Mutations in a nanobody designed against a Dokdonia phosphohydrolase

The target is a predicted metal-dependent phosphohydrolase of the HD superfamily from Dokdonia, possibly a single domain of it.

Target sequence: MENKHIYQDWLSLTQTKHTTISAACFMEVEKQYTQPNRYYHTLDHVAQLFDQIKLLKHSKTEIRLLVHVALFHDVIYDYKSTDNEFQSAQFATKWLTTLGIEMTSVDSINDMIIATATHTSDCPLTKVFLDMDLSILGATPEKYQQYCNDIRKEYQKIPLFLYKQGRKRFLKQLLSRNWIFQTKHFQVAFEDNARKNMKKELEEYSK

Starting nanobody, numbered sequentially along the chain: EVQLVESGGGLVQAGGSLRLSCVASGIILSKEVMAWYRQPPGNERDWVATIFEDETVYADSVKGRFTVSRDNAKNTLYLQMNSLEPEDTATYYCWDVLKDIWGQGTLVTVSS

Folding the sequences together gives this model.
Amino acid sequence: MENKHIYQDWLSLTQTKHTTISAACFMEVEKQYTQPNRYYHTLDHVAQLFDQIKLLKHSKTEIRLLVHVALFHDVIYDYKSTDNEFQSAQFATKWLTTLGIEMTSVDSINDMIIATATHTSDCPLTKVFLDMDLSILGATPEKYQQYCNDIRKEYQKIPLFLYKQGRKRFLKQLLSRNWIFQTKHFQVAFEDNARKNMKKELEEYSK
Amino acid sequence: EVQLVESGGGLVQAGGSLRLSCVASGIILSKEVMAWYRQPPGNERDWVATIFEDETVYADSVKGRFTVSRDNAKNTLYLQMNSLEPEDTATYYCWDVLKDIWGQGTLVTVSS
Repeated sequence: MENKHIYQDWLSLTQTKHTTISAACFMEVEKQYTQPNRYYHTLDHVAQLFDQIKLLKHSKTEIRLLVHVALFHDVIYDYKSTDNEFQSAQFATKWLTTLGIEMTSVDSINDMIIATATHTSDCPLTKVFLDMDLSILGATPEKYQQYCNDIRKEYQKIPLFLYKQGRKRFLKQLLSRNWIFQTKHFQVAFEDNARKNMKKELEEYSK
Repeated sequence: EVQLVESGGGLVQAGGSLRLSCVASGIILSKEVMAWYRQPPGNERDWVATIFEDETVYADSVKGRFTVSRDNAKNTLYLQMNSLEPEDTATYYCWDVLKDIWGQGTLVTVSS
């Protein structure tokens, strides 16, 4: 186990006991996130989500759900697959059940992970997670550029022309919305920067 | 080839006890994350308990009534079920969590 600080944060924030079983779970999670083709969807992404969750004023129960979602939501990631979120939710359900997490929480976590496929939900807590997952769009220009470079590397086997078409479609769809972010906090904190970053990237791809 | 074979199921009256066995071949149980699951008739599989090394975790519905143990010399996992209730009626499976290998199951019927 090389990422002990993320393991310790996961256990602390979810009030999960350290056991041989929790360690076995995290070793499997770590194995998935450290696959060679991971450049953005790494444990650094998980750590940044944990940092955002630590700043929230939600209940301990809600924090526990968000931290589990953050750890597991990208645990299965294949750039060719159309069901990464479903497979990640199955991975989470398997391990959280194996750890003895109560079934209503496991079901909620499963549903929140699946919602990351569409970035839409009517559930207030799920909206918070979806906004955190997208908050990189509203980061500093330097962090946004690093994110763009890392995503390109994950899709490096896709011809550049096709990658650009898909990326431009994604950017245009988000920019066409009245709000990229679904919650007031993230709208205030990230909306303007996200639009600025994404418009700049879209202009660069039009050259 | 890895195989898991459950046995010890049967008919028991409510309040009774039963011990299930899961004999493994092709793996060393003491080095595996092992679980017991059960499938009530017409329902999905429900988690019962997990064991890895010397640590165990139990579903709330079985805490205090069920105990998982392991005999390393026989490479056998046990589920001791006490104070059985009709709702414990199910096919019981052992599962190697990491290798994703299931046994064929053993039926437990608890009569009222």

All structures and effects described here are computed, with no laboratory measurement behind them.

The first variant combines Val57Gln in CDR2 with Leu98Gly in CDR3, and predicted affinity falls sharply. In the parent sequence, binder Val57 only grazes target Ile21, Leu99 and Gly100, while binder Leu98 rests against Glu28 and Trp95 in the target's helices. The variant has no reliable binding pose. Glycine removes a hydrophobic side chain and glutamine brings a polar one near nonpolar residues, so either could be responsible.

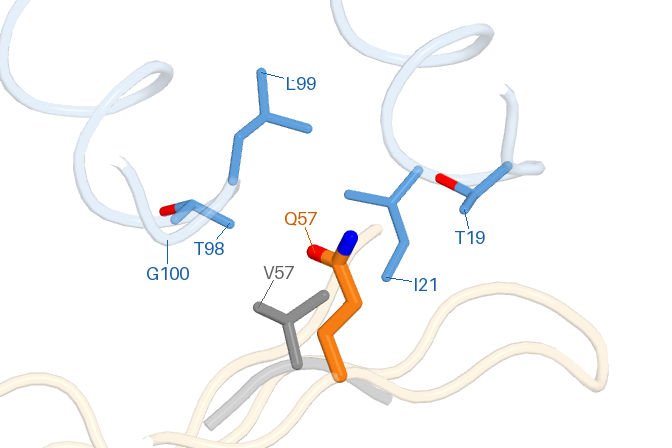
Val57Gln beside target Ile21, Leu99 and Gly100, with the old side chain in gray, the new one in orange and target residues in blue. Throughout, dashed lines are the polar contacts of just the one model drawn; the description keeps to bonds found in a majority of the models.

Phe52Tyr with Leu98Phe scores far below the parent sequence. Phe52, in CDR2, lies against target Thr20, Ile21 and Ala24, and its backbone forms a hydrogen bond to Thr20. The variant cannot be placed with confidence. An added hydroxyl may suit this largely nonpolar patch poorly, or a rigid ring may not fit where Leu98 sat.

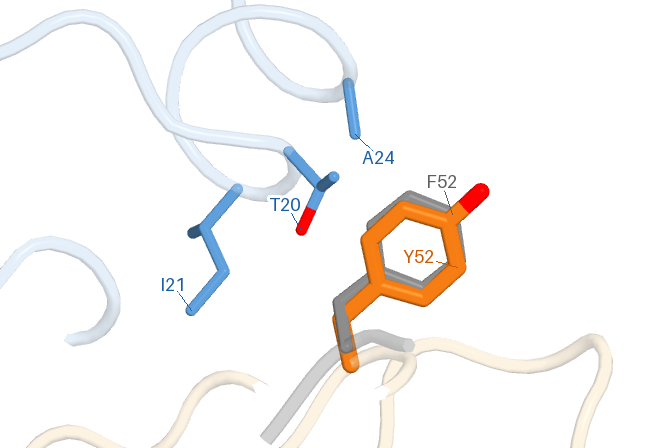
Phe52Tyr near target Thr20, Ile21 and Ala24.

The pair Glu55Asn and Leu98Tyr is predicted to be strongly deleterious. Glu55, in CDR2, contacts target Thr19 and Thr20, where a loop enters a helix, and hydrogen-bonds to the Thr20 backbone. Asparagine is shorter and uncharged, and tyrosine is bulkier than leucine. With no dependable pose, their effects cannot be separated.

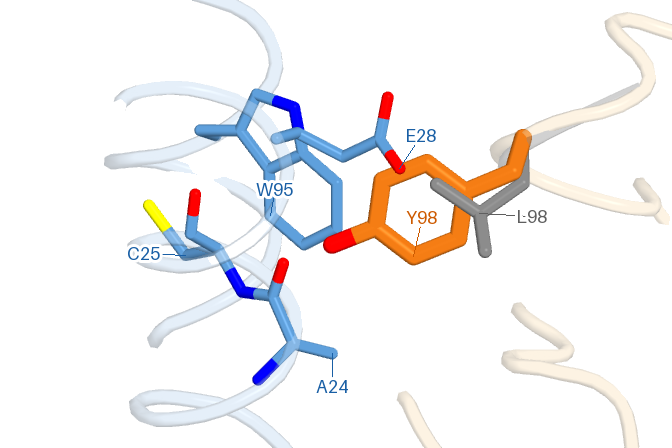
Leu98Tyr overlaid on the parent pose, near target Ala24, Glu28 and Trp95.

With Phe52Trp and Glu53Thr, predicted affinity falls steeply. Both CDR2 positions touch target Thr20 in the parent sequence, but the variant has no well-defined pose. The larger indole may crowd target Ile21 and Ala24, although a cost from the shorter, branched threonine cannot be excluded.

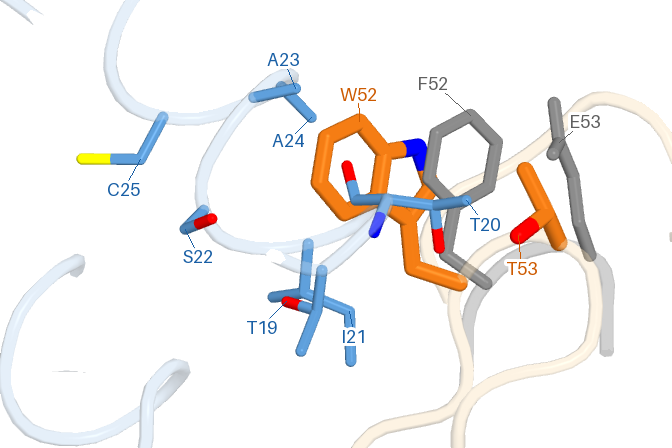
Phe52Trp and Glu53Thr overlaid on the parent pose, beside target Thr19 through Cys25.

Val57Ile together with Val97Ala is predicted to be roughly neutral. Binder Ile57 makes fuller contact with target Ile21 and Leu99 than valine did. In CDR3, Ala97 still touches target Trp95 but lacks the backbone hydrogen bond that Val97 made to target Lys94. Binder Glu55 also gains a hydrogen bond to target Thr20. Small gains and losses may cancel, and the parent sequence is retained.

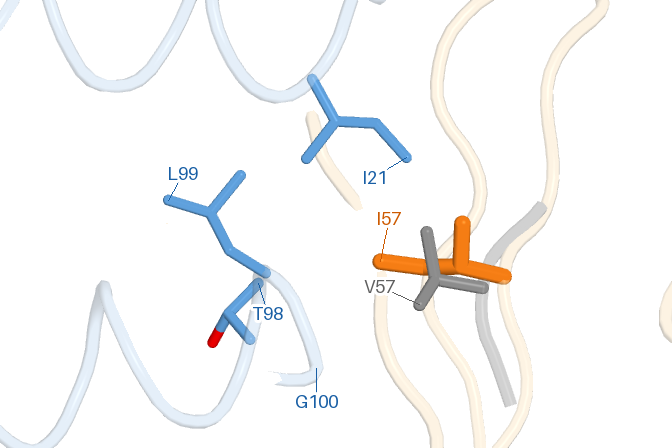
Val57Ile among target Ile21, Thr98, Leu99 and Gly100.

A variant carrying Thr50Ala and Glu55Tyr scores far below the parent sequence. Thr50, in CDR2, sits against target Ile21 and Thr98 and hydrogen-bonds to the Thr98 backbone. Alanine has no hydroxyl to offer, and tyrosine replaces the carboxylate near target Thr20 with a large ring. Disturbing two polar contacts at once may explain why no convincing pose emerges.

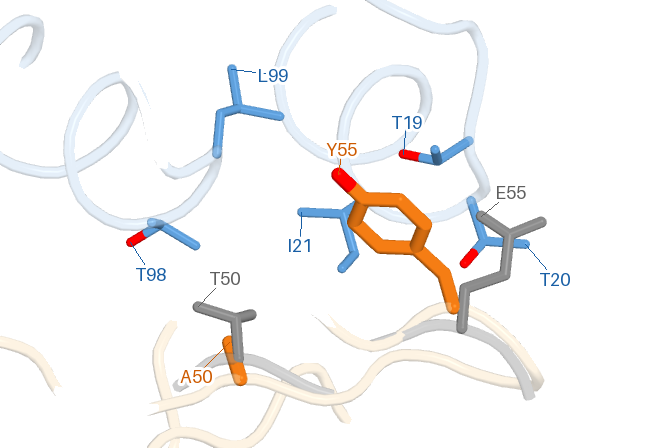
Glu55Tyr and Thr50Ala overlaid on the parent pose, near target Thr20, Ile21 and Thr98.

Predicted affinity also falls heavily with Thr50Asp and Glu53Lys. The pose is uncertain, so the new contacts are unknown. Aspartate would put a charge beside hydrophobic target Ile21 and, unlike threonine, cannot normally donate a hydrogen bond to a backbone carbonyl. The simultaneous charge reversal next to target Thr20 could contribute as well.

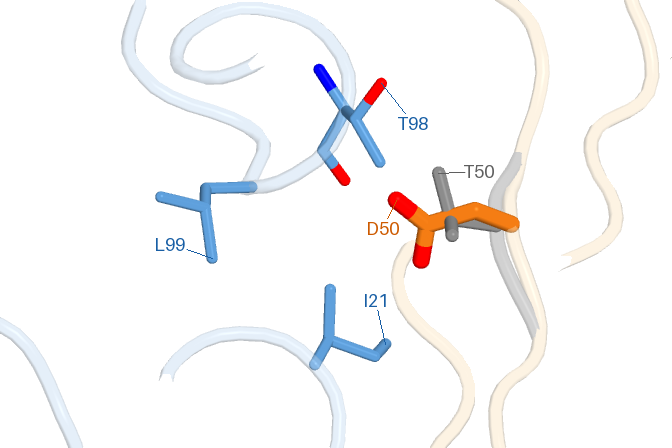
Thr50Asp overlaid on the parent pose, near target Ile21, Thr98 and Leu99.

Thr50Met with Leu98Tyr is predicted to be highly deleterious. Methionine is longer than threonine and lacks its hydroxyl, while tyrosine again adds bulk by target Glu28 and Trp95. No reliable pose is found. The replacements at binder positions 50 and 98 suggest that both sites are selective, although each has come with a second mutation.

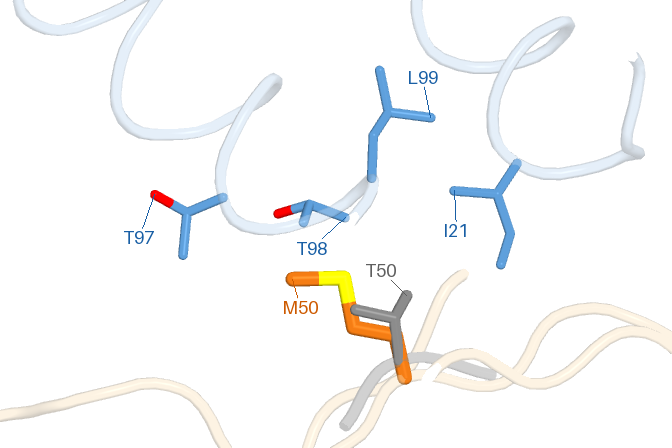
Thr50Met overlaid on the parent pose, near target Ile21, Thr97, Thr98 and Leu99.

Combining Phe52Tyr with Val57Met gives a variant that scores far below the parent sequence. It has no trustworthy pose to compare with the original contacts around target Ile21. Tyr52 has now fared badly with two different partners, which casts suspicion on its hydroxyl, though the longer side chain at binder position 57 may also interfere.

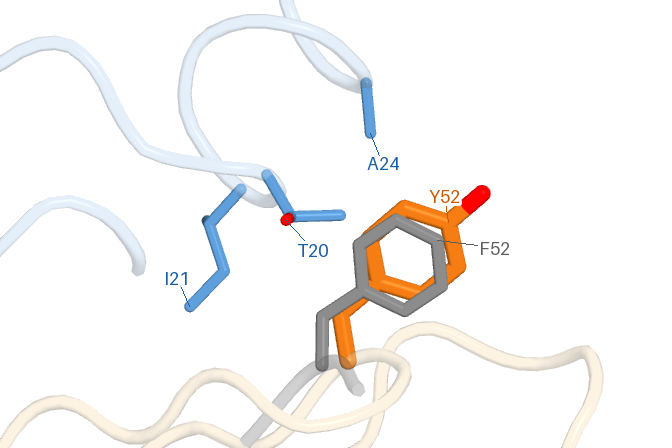
Phe52Tyr beside target Thr20, Ile21 and Ala24.

With Lys31Glu in CDR1 and Glu53Leu in CDR2, predicted affinity rises. Binder residue 31 has no persistent target contact before or after, and Leu53 touches target Thr20 just as glutamate did. Binder Glu55 gains a further hydrogen bond to Thr20, but that also appeared in the neutral variant, so the contacts do not clearly explain the improvement. Both mutations are carried into the new parent sequence.

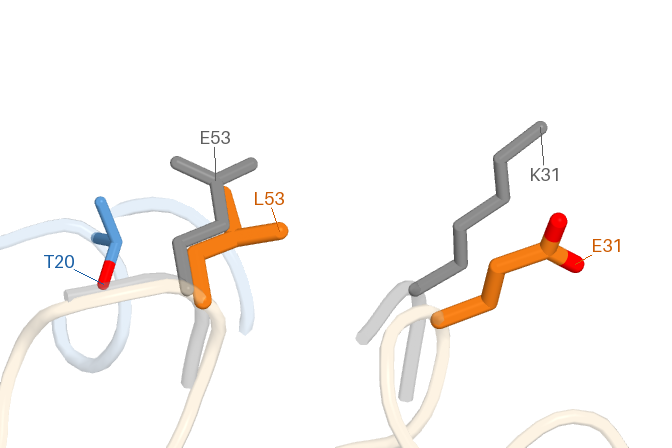
Glu53Leu and Lys31Glu, shown with target Thr20.

Glu55Ser, made alone, is predicted to be strongly deleterious. In the parent sequence, the glutamate contacts target Thr19 and hydrogen-bonds to Thr20, including its backbone; with serine, the pose is no longer dependable. The loss here belongs to a single position. A carboxylate is well suited to the exposed backbone NH groups at the start of a helix, and a small neutral hydroxyl is probably a poor substitute.

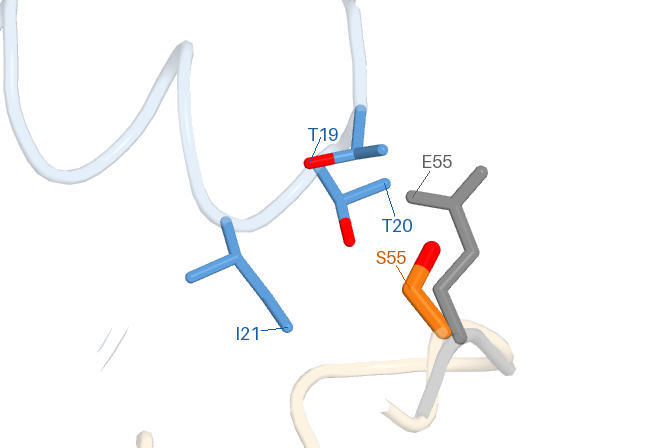
Glu55Ser overlaid on the parent pose, near target Thr19, Thr20 and Ile21.

The single CDR3 mutation Asp100Glu scores far above the parent sequence. Binder Asp100 makes no lasting contact with the target, whereas Glu100 forms a salt bridge with target Lys94. The charge is unchanged, so the benefit probably comes from reach: one more methylene brings the carboxylate within range of the lysine. This variant becomes the parent sequence.

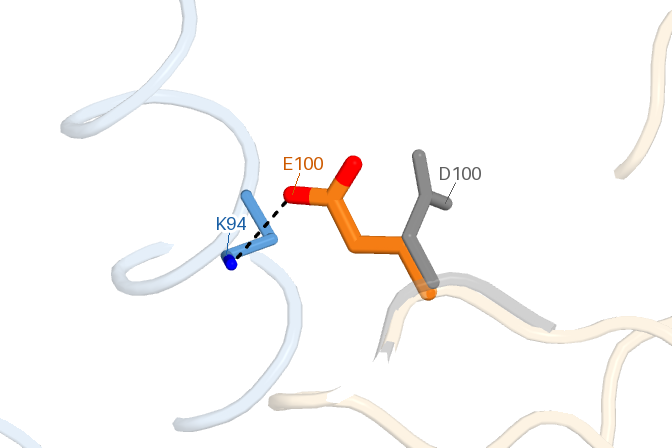
Asp100Glu and target Lys94.

Phe52Met with Glu100Leu makes predicted affinity fall sharply. Leucine cannot form the salt bridge to target Lys94, and methionine replaces the flat ring against target Thr20, Ile21 and Ala24 with a flexible chain. Either change could account for the lack of a credible pose.

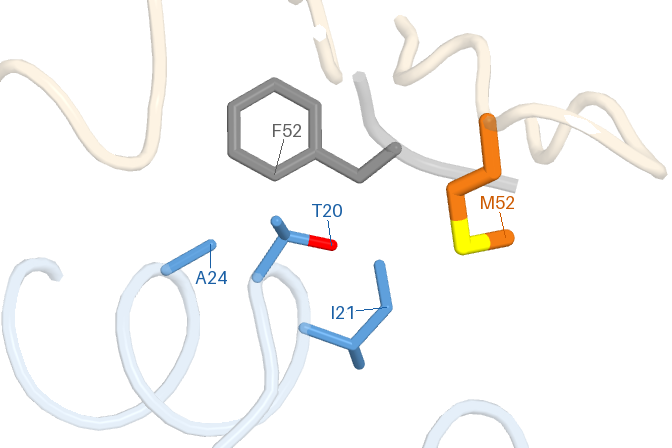
Phe52Met near target Thr20, Ile21 and Ala24.

Val97Trp and Glu100Asp together score far below the parent sequence. Binder Val97 had nestled against target Lys94, Trp95 and Thr98, with a backbone hydrogen bond to Lys94. The variant adopts a different pose, in which Trp97 contacts target Lys4, Tyr7, Ala23, Phe26 and Met27 and hydrogen-bonds to Glu30, while binder Asp100 has no stable partner. Tryptophan may be too large for the original site, but giving up the salt bridge is expected to be costly in itself.

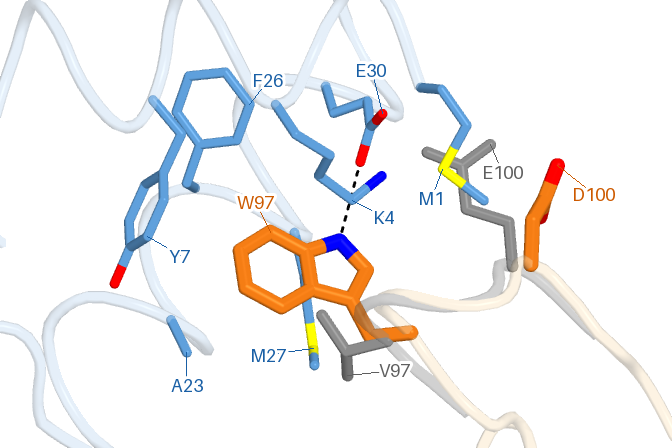
Val97Trp and Glu100Asp with the parent binder overlaid on the new pose, showing target Lys4, Tyr7, Phe26, Met27 and Glu30.

The combination of Phe52Trp and Glu55Met is predicted to be severely deleterious. Methionine is similar in length to glutamate but cannot reproduce its hydrogen bonds to target Thr20, and tryptophan enlarges the ring lying on the same helix. The modelled complex is unreliable. Since removing the carboxylate with serine was already damaging, this variant says little about tryptophan itself.

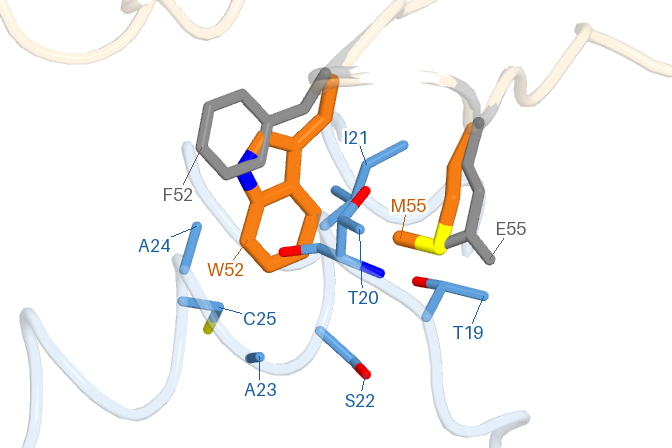
Phe52Trp and Glu55Met overlaid on the parent pose, beside target Thr19 through Cys25.

Leu53Glu with Glu55Asp is predicted to be beneficial. Binder position 53 returns to its starting residue and still touches target Thr20. Binder Asp55 keeps the hydrogen bonds to Thr20 and the contact with Thr19, and adds a contact with target Ile21. The shorter acid may fit more closely against the start of the helix, although neither mutation is tested alone. Both pass into the parent sequence.

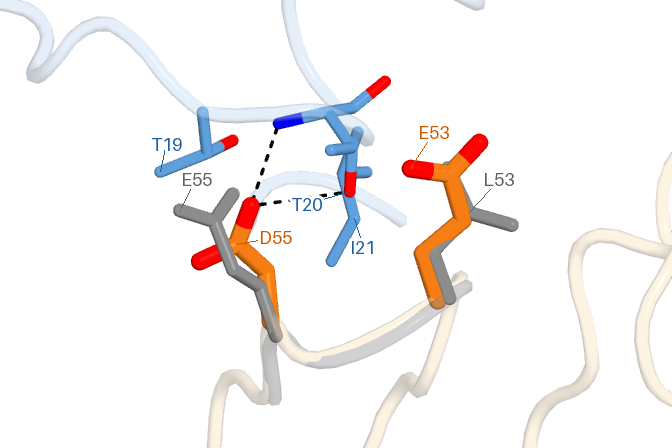
Glu55Asp and Leu53Glu near target Thr19, Thr20 and Ile21.

For Asp55Asn with Thr56Ile, predicted affinity falls steeply. In the parent sequence, Asp55 hydrogen-bonds to target Thr20, while its CDR2 neighbor Thr56 only brushes target Ile21. The variant has no clear pose. Asparagine preserves the shape of aspartate but not its charge, so the result agrees with a need for an acid here, though isoleucine may share the responsibility.

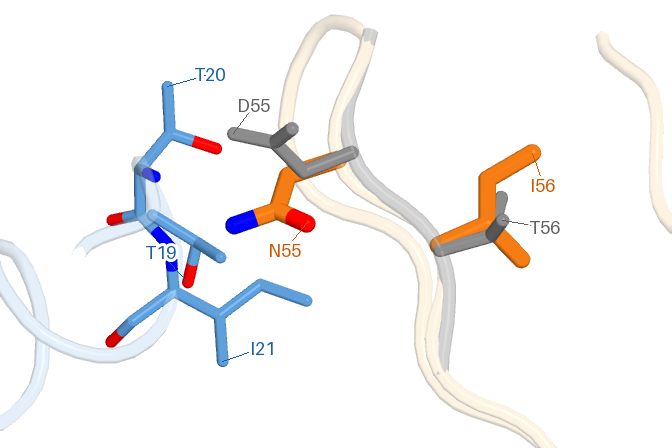
Asp55Asn and Thr56Ile overlaid on the parent pose, near target Thr19, Thr20 and Ile21.

The best design overall is the variant that introduced Asp55. It differs from the start by Lys31Glu, Glu55Asp and Asp100Glu, scores far above it, and has a confidently predicted interface.

Final sequence: EVQLVESGGGLVQAGGSLRLSCVASGIILSEEVMAWYRQPPGNERDWVATIFEDDTVYADSVKGRFTVSRDNAKNTLYLQMNSLEPEDTATYYCWDVLKEIWGQGTLVTVSS

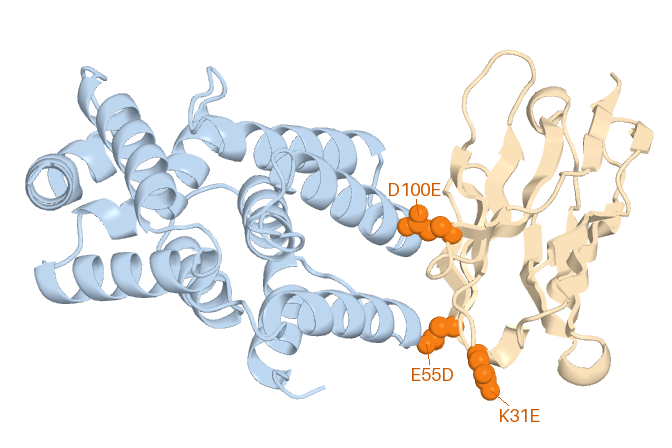
The final complex, with the target in pale blue, the binder in pale orange and side chains that differ from the start as orange spheres.

The predictions favor a binder with two well-placed acids. One, at binder position 55, hydrogen-bonds to target Thr20 at the start of a helix; glutamate serves, and aspartate may be better. The other, at binder position 100, should be glutamate, which is long enough to pair with target Lys94. Uncharged residues at either position accompany large predicted losses.

Around these, the predictions favor keeping binder Phe52 against target Thr20 and Ala24, and binder Thr50, small and able to hydrogen-bond, against target Ile21 and Thr98. In CDR3 they favor a compact hydrophobic residue such as Val97 and the aliphatic Leu98, both on target Trp95. Framework Trp47 contacts target Thr97 and Gly100 but was never varied. Binder position 53 accepts glutamate or leucine, and position 57 appears to accept valine or isoleucine. The changes to avoid are aromatic bulk at binder positions 97 and 98, glycine at 98, and replacement of Thr50 or Phe52, with the caution that this evidence comes entirely from paired mutations.